Side chains at the interface of a nanobody and a cold shock protein

The starting design was a nanobody (VHH) modelled against a CspA family cold shock protein from Actinomycetes, sitting so that its three CDR loops and part of its framework met the target. All structures and outcomes here were computed rather than measured, and real binding may differ.

Target sequence: MTQGTVKWFSGAKGFGFITPAGGGRDLFVHHSEVQDYDFTGLADNLAVEFEVSEGQKGPQAKSVRVL

Starting nanobody: QVQLQESGGGLVAAGGSLRLSCAASGNTSSIKVTGWYRQAPGKERELVASIKSSGTTKYADSVKGRFTISRDNAKNTVYLAMASLKPEDTAVYYCAAITRRPPGYTYPDPDGGIYWGQGTQVTVSS

The predicted pose of the binder on its target:
Amino acid sequence: MTQGTVKWFSGAKGFGFITPAGGGRDLFVHHSEVQDYDFTGLADNLAVEFEVSEGQKGPQAKSVRVL
Amino acid sequence: QVQLQESGGGLVAAGGSLRLSCAASGNTSSIKVTGWYRQAPGKERELVASIKSSGTTKYADSVKGRFTISRDNAKNTVYLAMASLKPEDTAVYYCAAITRRPPGYTYPDPDGGIYWGQGTQVTVSS
Repeated sequence: MTQGTVKWFSGAKGFGFITPAGGGRDLFVHHSEVQDYDFTGLADNLAVEFEVSEGQKGPQAKSVRVL
Repeated sequence: QVQLQESGGGLVAAGGSLRLSCAASGNTSSIKVTGWYRQAPGKERELVASIKSSGTTKYADSVKGRFTISRDNAKNTVYLAMASLKPEDTAVYYCAAITRRPPGYTYPDPDGGIYWGQGTQVTVSS
């Protein structure tokens, strides 16, 4: 599991980006990968842990949970 | 694959009550979460309340104690009971639902898996 902070997340649109700890490119996160997602969204700068997945569309965050 | 229809909006005096309904059709067994959003003129849509298929509910701080979200599974309908209404509750209210992602499915759009109704106007007069 990797850690980072929420850069932004739109609860209404159901996606956002995470800034990984230690640097690197921001990671796309879809609501289907957020544990127990309930439309509340994820606040800017919220600490999260996740798995990094490399897809054909670039790096993504998977299995995201709030710390 | 899910359609949502809101009803129950209207004009109400401050302090009054309304109950909004969100009737779901289509593949309703796939719904994981249903929520109510509202959008006032010139503002972004904001989450008002949500209810998971498990029954767990959440509320925005601005409506806690005044609004109640509930579900009637037999009718595939989610309600928003609004009491002690204030002029600042004036908005278009939208029902939204999140469905379970099928295994192996990749959504073509980044906002896939969320379905919206057309909205119902609530106006609270002072």

Numbering runs sequentially along each chain, without an antibody scheme. Phe39, in a target loop, lay among binder Val33, Tyr37, Leu47, Ala96, Ile98 and Ile114. Beside it, target Asp38 met Ser50, Lys52 and Lys58 of the binder's CDR2. CDR3 reached across target Phe15 and Phe28 and along the stretch from His30 to Glu33. Each mutant of the nanobody was made from, and compared with, the best design so far, called the parent.

The first mutant carried p.Tyr107Val in CDR3, where the tyrosine had rested against target His30. Of the two, the parent and the mutant, the better predicted binder was the parent. The mutant could not be placed reliably on the target. A short, branched valine probably could not reach the histidine as the aromatic ring had.

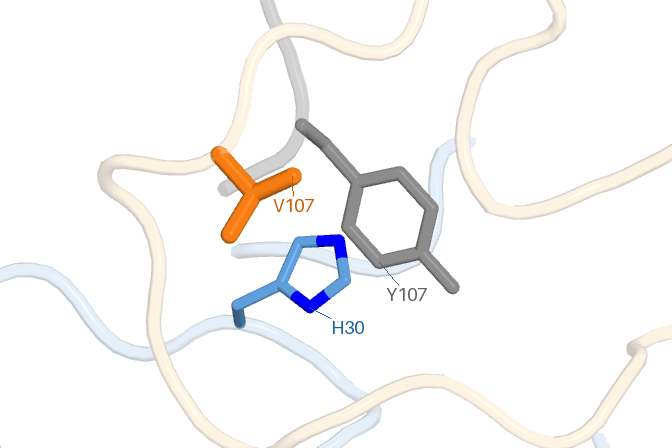
Binder p.Tyr107Val is laid onto the parent's pose, with the old side chain gray, the new one orange and target His30 blue. Each close-up shows one of several predicted models, with close polar atoms joined by dashes; the text counts only contacts that most of the models share.

The next mutant combined p.Arg101Lys, p.Tyr107Val and p.Gly113Glu in CDR3. Arg101 had hydrogen-bonded to target Ser32 and formed a salt bridge with target Glu33, Tyr107 had lain on target His30, and Gly113 had grazed target His31. Here the mutations lowered predicted binding. No dependable pose emerged, and since p.Tyr107Val had been unfavorable alone, the effects of the other two remained unknown.

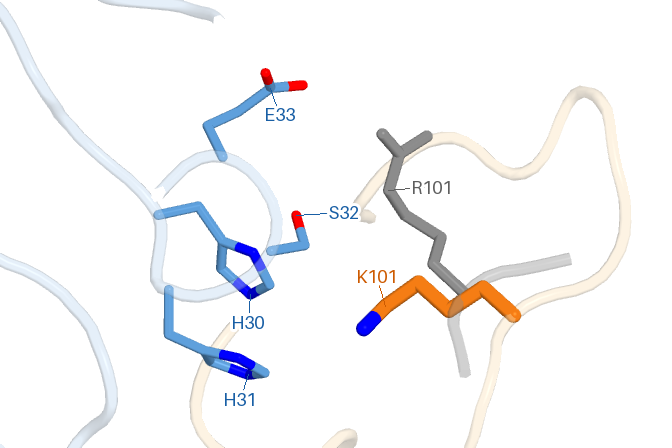
Binder p.Arg101Lys is shown with target His30, His31, Ser32 and Glu33.

In CDR1, p.Val33Gly removed a side chain that had touched target Asp38 and Phe39. Carrying it, the modelled complex appeared about as stable as the parent's, and the parent was retained. Glycine only brushed target Phe39, but binder Ser50 now met that ring and binder Ile98 reached target His31, while some other CDR3 contacts lapsed. The gains may have offset the losses.

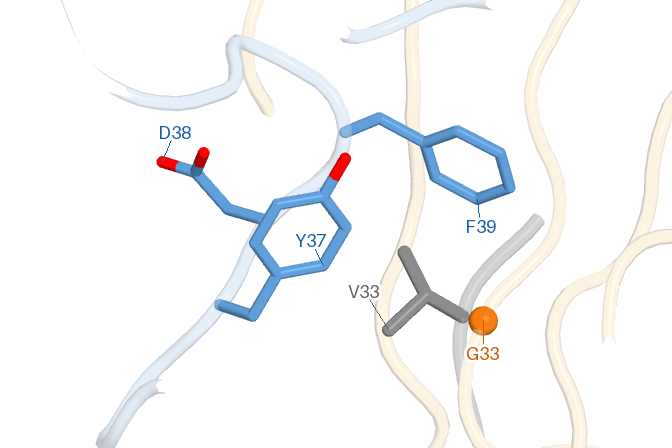
Binder p.Val33Gly is shown with target Tyr37, Asp38 and Phe39.

The mutation p.Ile114Ser replaced a CDR3 residue that had packed against target His31 and Phe39. Between parent and mutant, the prediction favored the parent as the binder. The mutant's position on the target was uncertain, but a small, polar serine would plausibly leave bare the ring surfaces that isoleucine had covered.

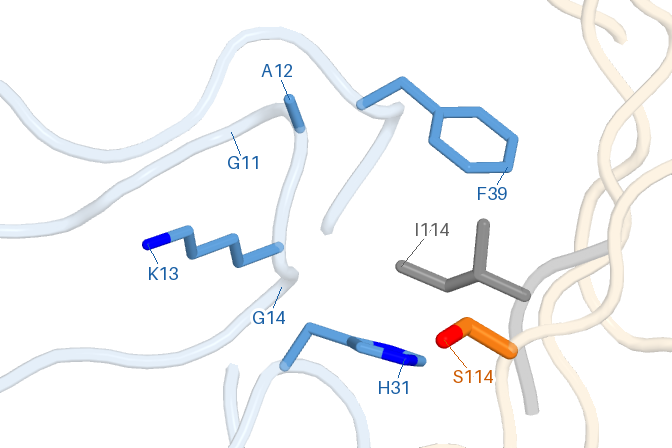
Binder p.Ile114Ser is shown with target Gly11 to Gly14, His31 and Phe39.

At the base of CDR3, p.Ala96Trp put an indole where a methyl group had touched target Phe39. This lowered predicted binding sharply, and no trustworthy arrangement of the complex was found. Tryptophan probably took up the space that the target's phenylalanine needed.

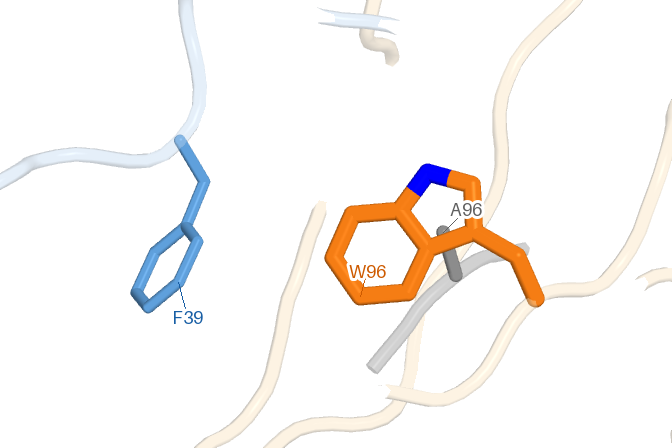
Binder p.Ala96Trp is shown with target Phe39.

The mutation p.Val33Leu lengthened the CDR1 side chain lying against target Asp38 and Phe39. With leucine, the modelled complex appeared more stable, and this mutant became the parent. Leu33 kept both neighbors and also reached target Tyr37, so the extra carbon likely filled space along the loop. Elsewhere, binder Ser50 moved its hydrogen bond from the backbone of target Asp38 to the side chain, binder Ile98 gained target His31, and binder Ile114 lost target Phe39. Binder Tyr37 also lost its bond to the backbone of target Gly11.

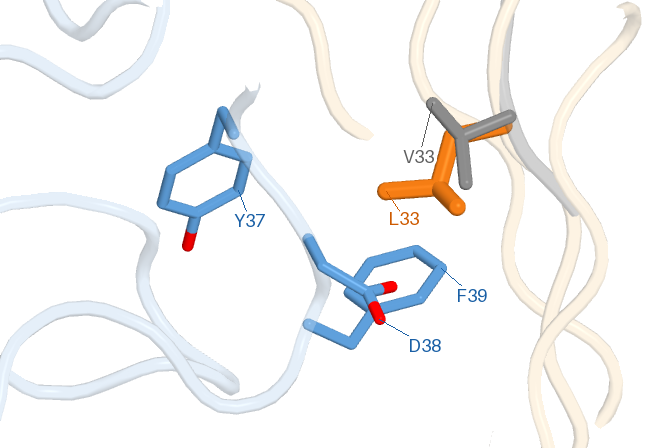
Binder p.Val33Leu is shown with target Tyr37, Asp38 and Phe39.

On this parent, p.Ala96Leu changed the alanine next to target Phe39. Of the two designs, the parent was expected to bind better. Leucine still touched the ring, and binder Tyr37 gained hydrogen bonds to the backbone of target Ala12 and Phe39, but binder Ser50 lost its bond to target Asp38. The added bulk may have nudged the target loop out of place, a milder form of the crowding suspected with tryptophan.

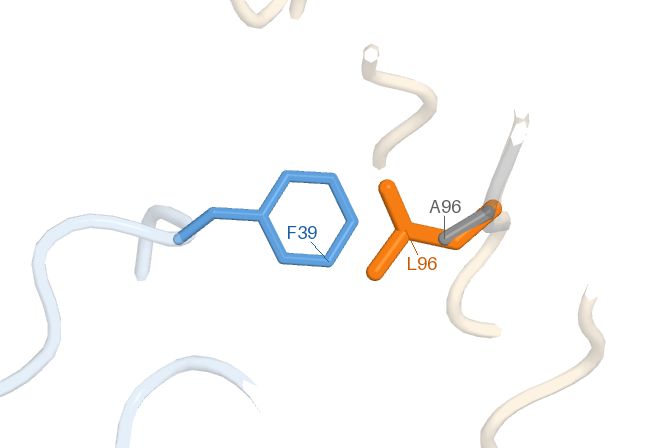
Binder p.Ala96Leu is shown with target Phe39.

The mutation p.Pro110Asn altered the CDR3 proline that had lain on Phe15 and Phe28 in the target's strands. Here computed binding fell steeply, and the new contacts could not be read with confidence. Proline offers aromatic rings a nonpolar face and restrains its own backbone, and the polar, more flexible asparagine probably did neither.

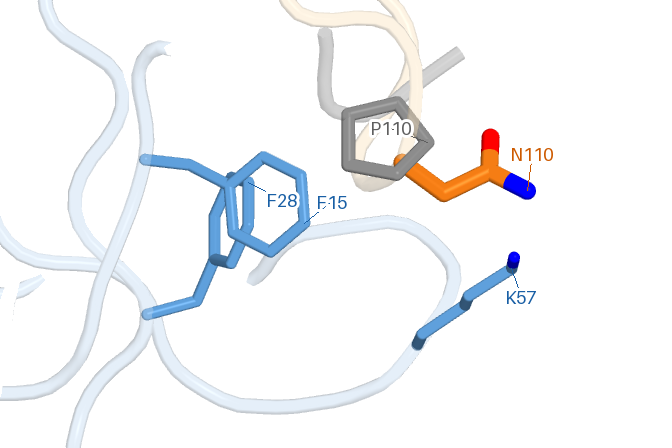
Binder p.Pro110Asn is shown with target Phe15, Phe28 and Lys57.

Next, p.Ile114Leu exchanged isomers at a position that by then touched target Lys13 and His31. Carrying it, the predicted complex appeared more stable than the parent's, and the mutation was kept. Leu114 stayed against target Lys13 and traded target His31 for Phe39. Binder Tyr37 regained its bond to the backbone of target Gly11, while binder Asp111 eased off target Lys13. Moving the branch one carbon outward apparently fitted the phenylalanine better.

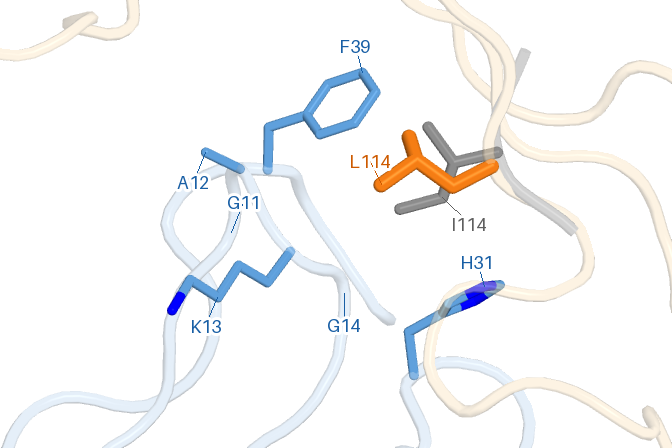
Binder p.Ile114Leu is shown with target Gly11 to Gly14, His31 and Phe39.

One residue earlier, p.Gly113Thr added a side chain where glycine had only skimmed target His31. Of the pair, the parent was by far the better predicted binder. The mutant had no reliable pose, and so faint a contact did not explain the loss. The loop may have needed glycine's small size or backbone freedom.

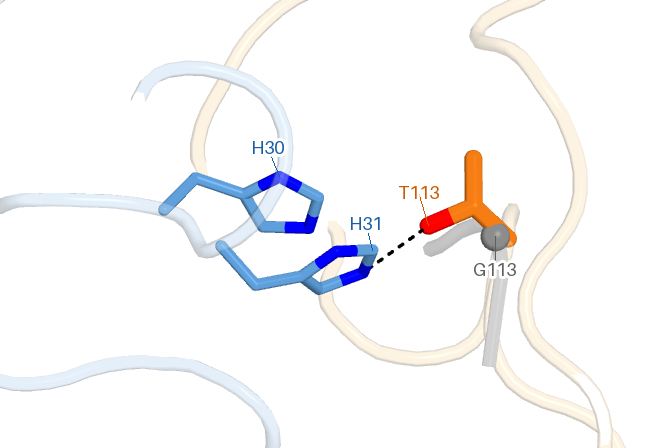
Binder p.Gly113Thr is shown with target His30 and His31.

In CDR1, p.Gly35Ser changed a glycine that had made only glancing contact with target Phe39. The mutation greatly weakened predicted binding and left the pose unresolved. Possibly the absence of a side chain had made room for the ring, so that even serine intruded.

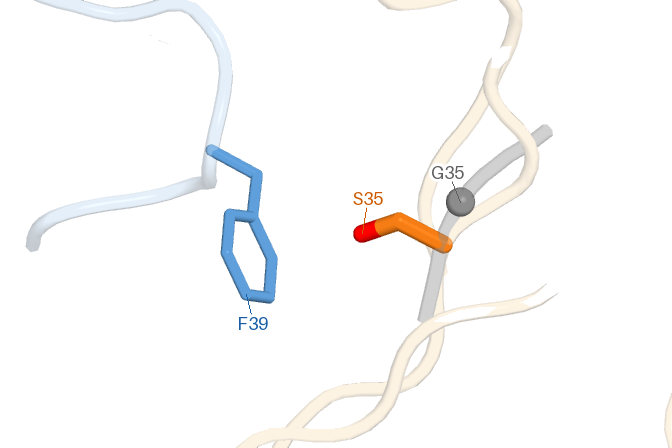
Binder p.Gly35Ser is shown with target Phe39.

The mutation p.Tyr107Leu returned to the tyrosine resting on target His30. With it, the modelled complex appeared far less stable than the parent's, and its geometry was uncertain. Since neither valine nor the longer leucine had stood in for tyrosine, hydrophobicity alone seemed insufficient, and the flat ring may have been what suited the histidine.

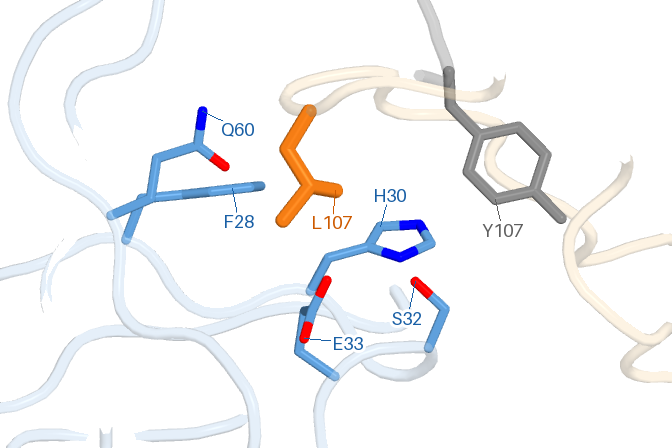
Binder p.Tyr107Leu is laid onto the parent's pose, with target Phe28, His30, Ser32, Glu33 and Gln60.

In CDR3, p.Asp111Ser replaced an aspartate that was now only loosely touching target Lys13, Phe15 and His30. Of the two, the better predicted binder was the mutant, which became the parent. Ser111 hydrogen-bonded to the backbone of target Lys13, and binder Lys58 recovered a salt bridge with target Asp38. A small hydroxyl probably suited this spot better than a carboxylate, which is costly to withdraw from water without a firm partner.

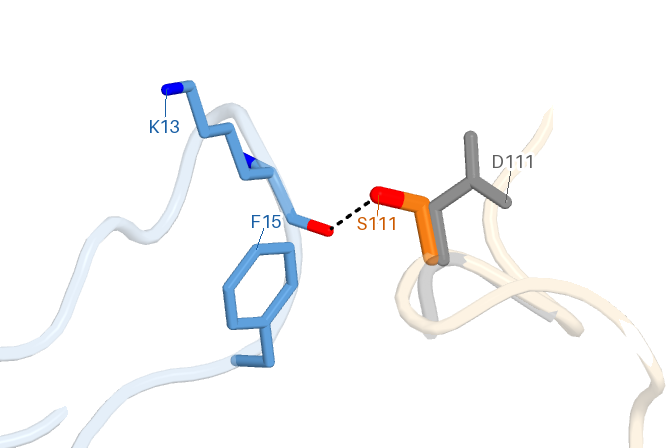
Binder p.Asp111Ser is shown with target Lys13 and Phe15.

Another mutant brought together p.Thr28Ile, p.Thr34Asn and p.Lys58Tyr. In CDR1, Thr28 had made no lasting target contact and Thr34 had grazed target Phe39, while Lys58 in CDR2 had packed and paired with target Asp38. Here the mutations raised predicted binding, and all three were carried forward. Ile28 and Asn34 engaged the target no more than the threonines had, whereas Tyr58 gave up the salt bridge and lay against target Thr40. That packing was a plausible contributor, but the gain could not be assigned to any one mutation.

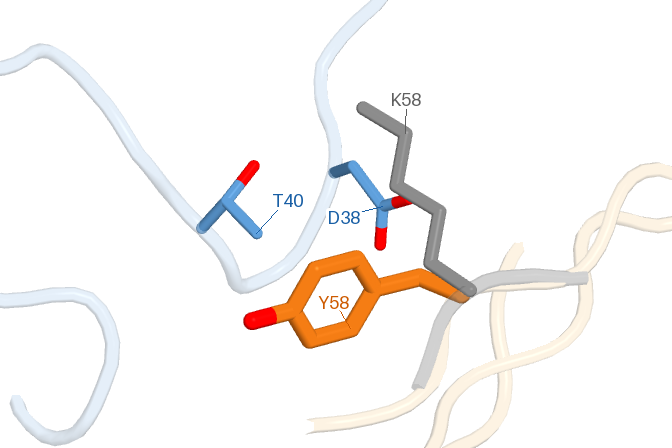
Binder p.Lys58Tyr is shown with target Asp38 and Thr40.

The mutations p.Tyr58Trp, p.Arg101Gln and p.Leu114Gln were then made together. Tyr58 had touched target Thr40, and Leu114 target Lys13 and Phe39. Arg101 had bonded to target Ser32 and Glu33, although near the like charge of target Lys62. Carrying all three, the computed complex appeared much less stable than the parent's, with no credible pose. A lost salt bridge, a polar amide beside the phenylalanine or an oversized ring could each have contributed.

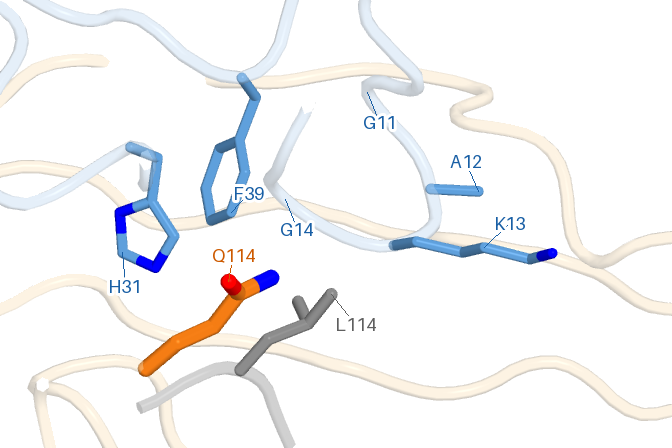
Binder p.Leu114Gln is shown with target Gly11 to Gly14, His31 and Phe39.

The mutation p.Ile98Phe put a ring into CDR3 where isoleucine had nestled among target His31, Tyr37 and Phe39. Between the two designs, the parent was predicted to bind far better. The mutant could not be positioned with confidence. A larger, rigid side chain probably did not fit a space already bordered by the target's rings.

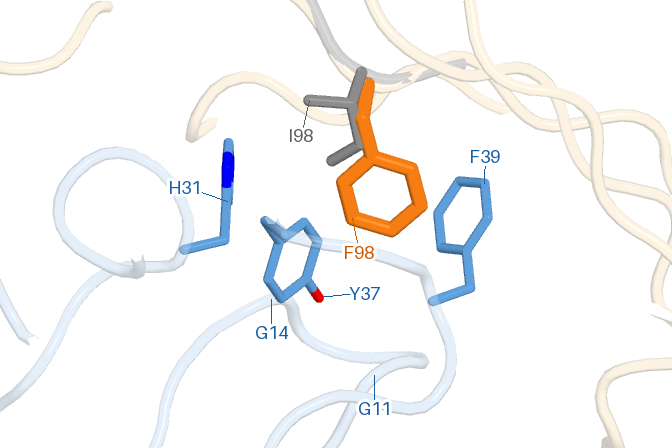
Binder p.Ile98Phe is laid onto the parent's pose, with target Gly11, Gly14, His31, Tyr37 and Phe39.

The reversion p.Asn34Thr restored the original CDR1 residue where asparagine had lightly touched target Phe39. Here predicted binding held about steady, and the parent kept Asn34. Threonine made the same marginal contact. This suggested that the earlier joint gain had owed more to binder Ile28, Tyr58 or both.

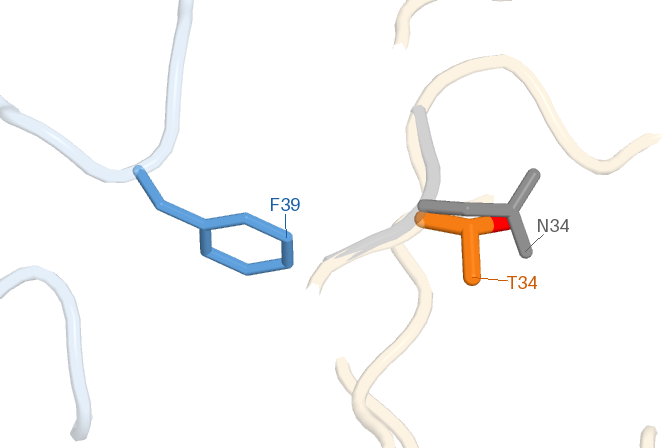
Binder p.Asn34Thr is shown with target Phe39.

The best design overall carried p.Thr28Ile, p.Val33Leu, p.Thr34Asn, p.Lys58Tyr, p.Asp111Ser and p.Ile114Leu. It was predicted to bind far better than the starting nanobody, and its interface was modelled with confidence.

Final nanobody: QVQLQESGGGLVAAGGSLRLSCAASGNISSIKLNGWYRQAPGKERELVASIKSSGTTYYADSVKGRFTISRDNAKNTVYLAMASLKPEDTAVYYCAAITRRPPGYTYPDPSGGLYWGQGTQVTVSS

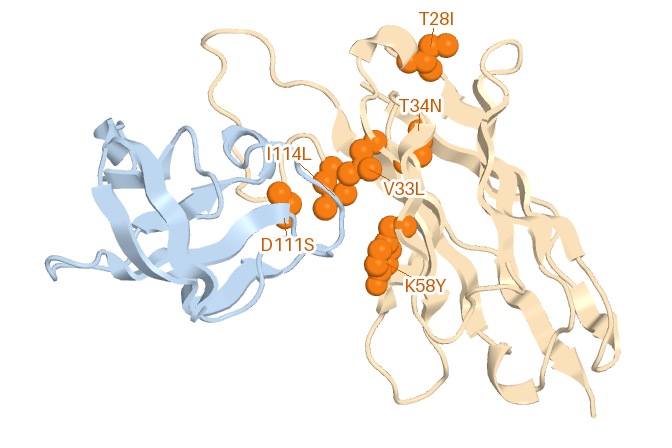
The whole final complex is shown with the target pale blue, the binder pale orange and the side chains that differ from the start as orange spheres.

Above all, the predictions favored a closely fitted, largely nonpolar pocket for target Phe39, lined by binder Leu33, Tyr37, Leu47, Ala96, Ile98 and Leu114. Leucine was the best residue tried at binder positions 33 and 114. More bulk was not a general remedy, however, because binder Gly35, Ala96 and Ile98 each fared better than every larger replacement tested.

Along CDR3, the predictions favored proline at 110 against target Phe15 and Phe28, tyrosine at 107 against target His30, a small hydrogen-bonding serine at 111 beside the backbone of target Lys13, and glycine at 113. The best design also met target Glu33, Asp36 and Asp38 with binder Arg101, Lys52 and Ser50, respectively, and target Thr40 with binder Tyr58, although none of those positions was tested alone. The changes to avoid, by these predictions, were crowding the phenylalanine pocket, placing polar residues at binder positions 110 or 114, trading the ring at 107 for an aliphatic chain, and giving side chains to the glycines at 35 and 113.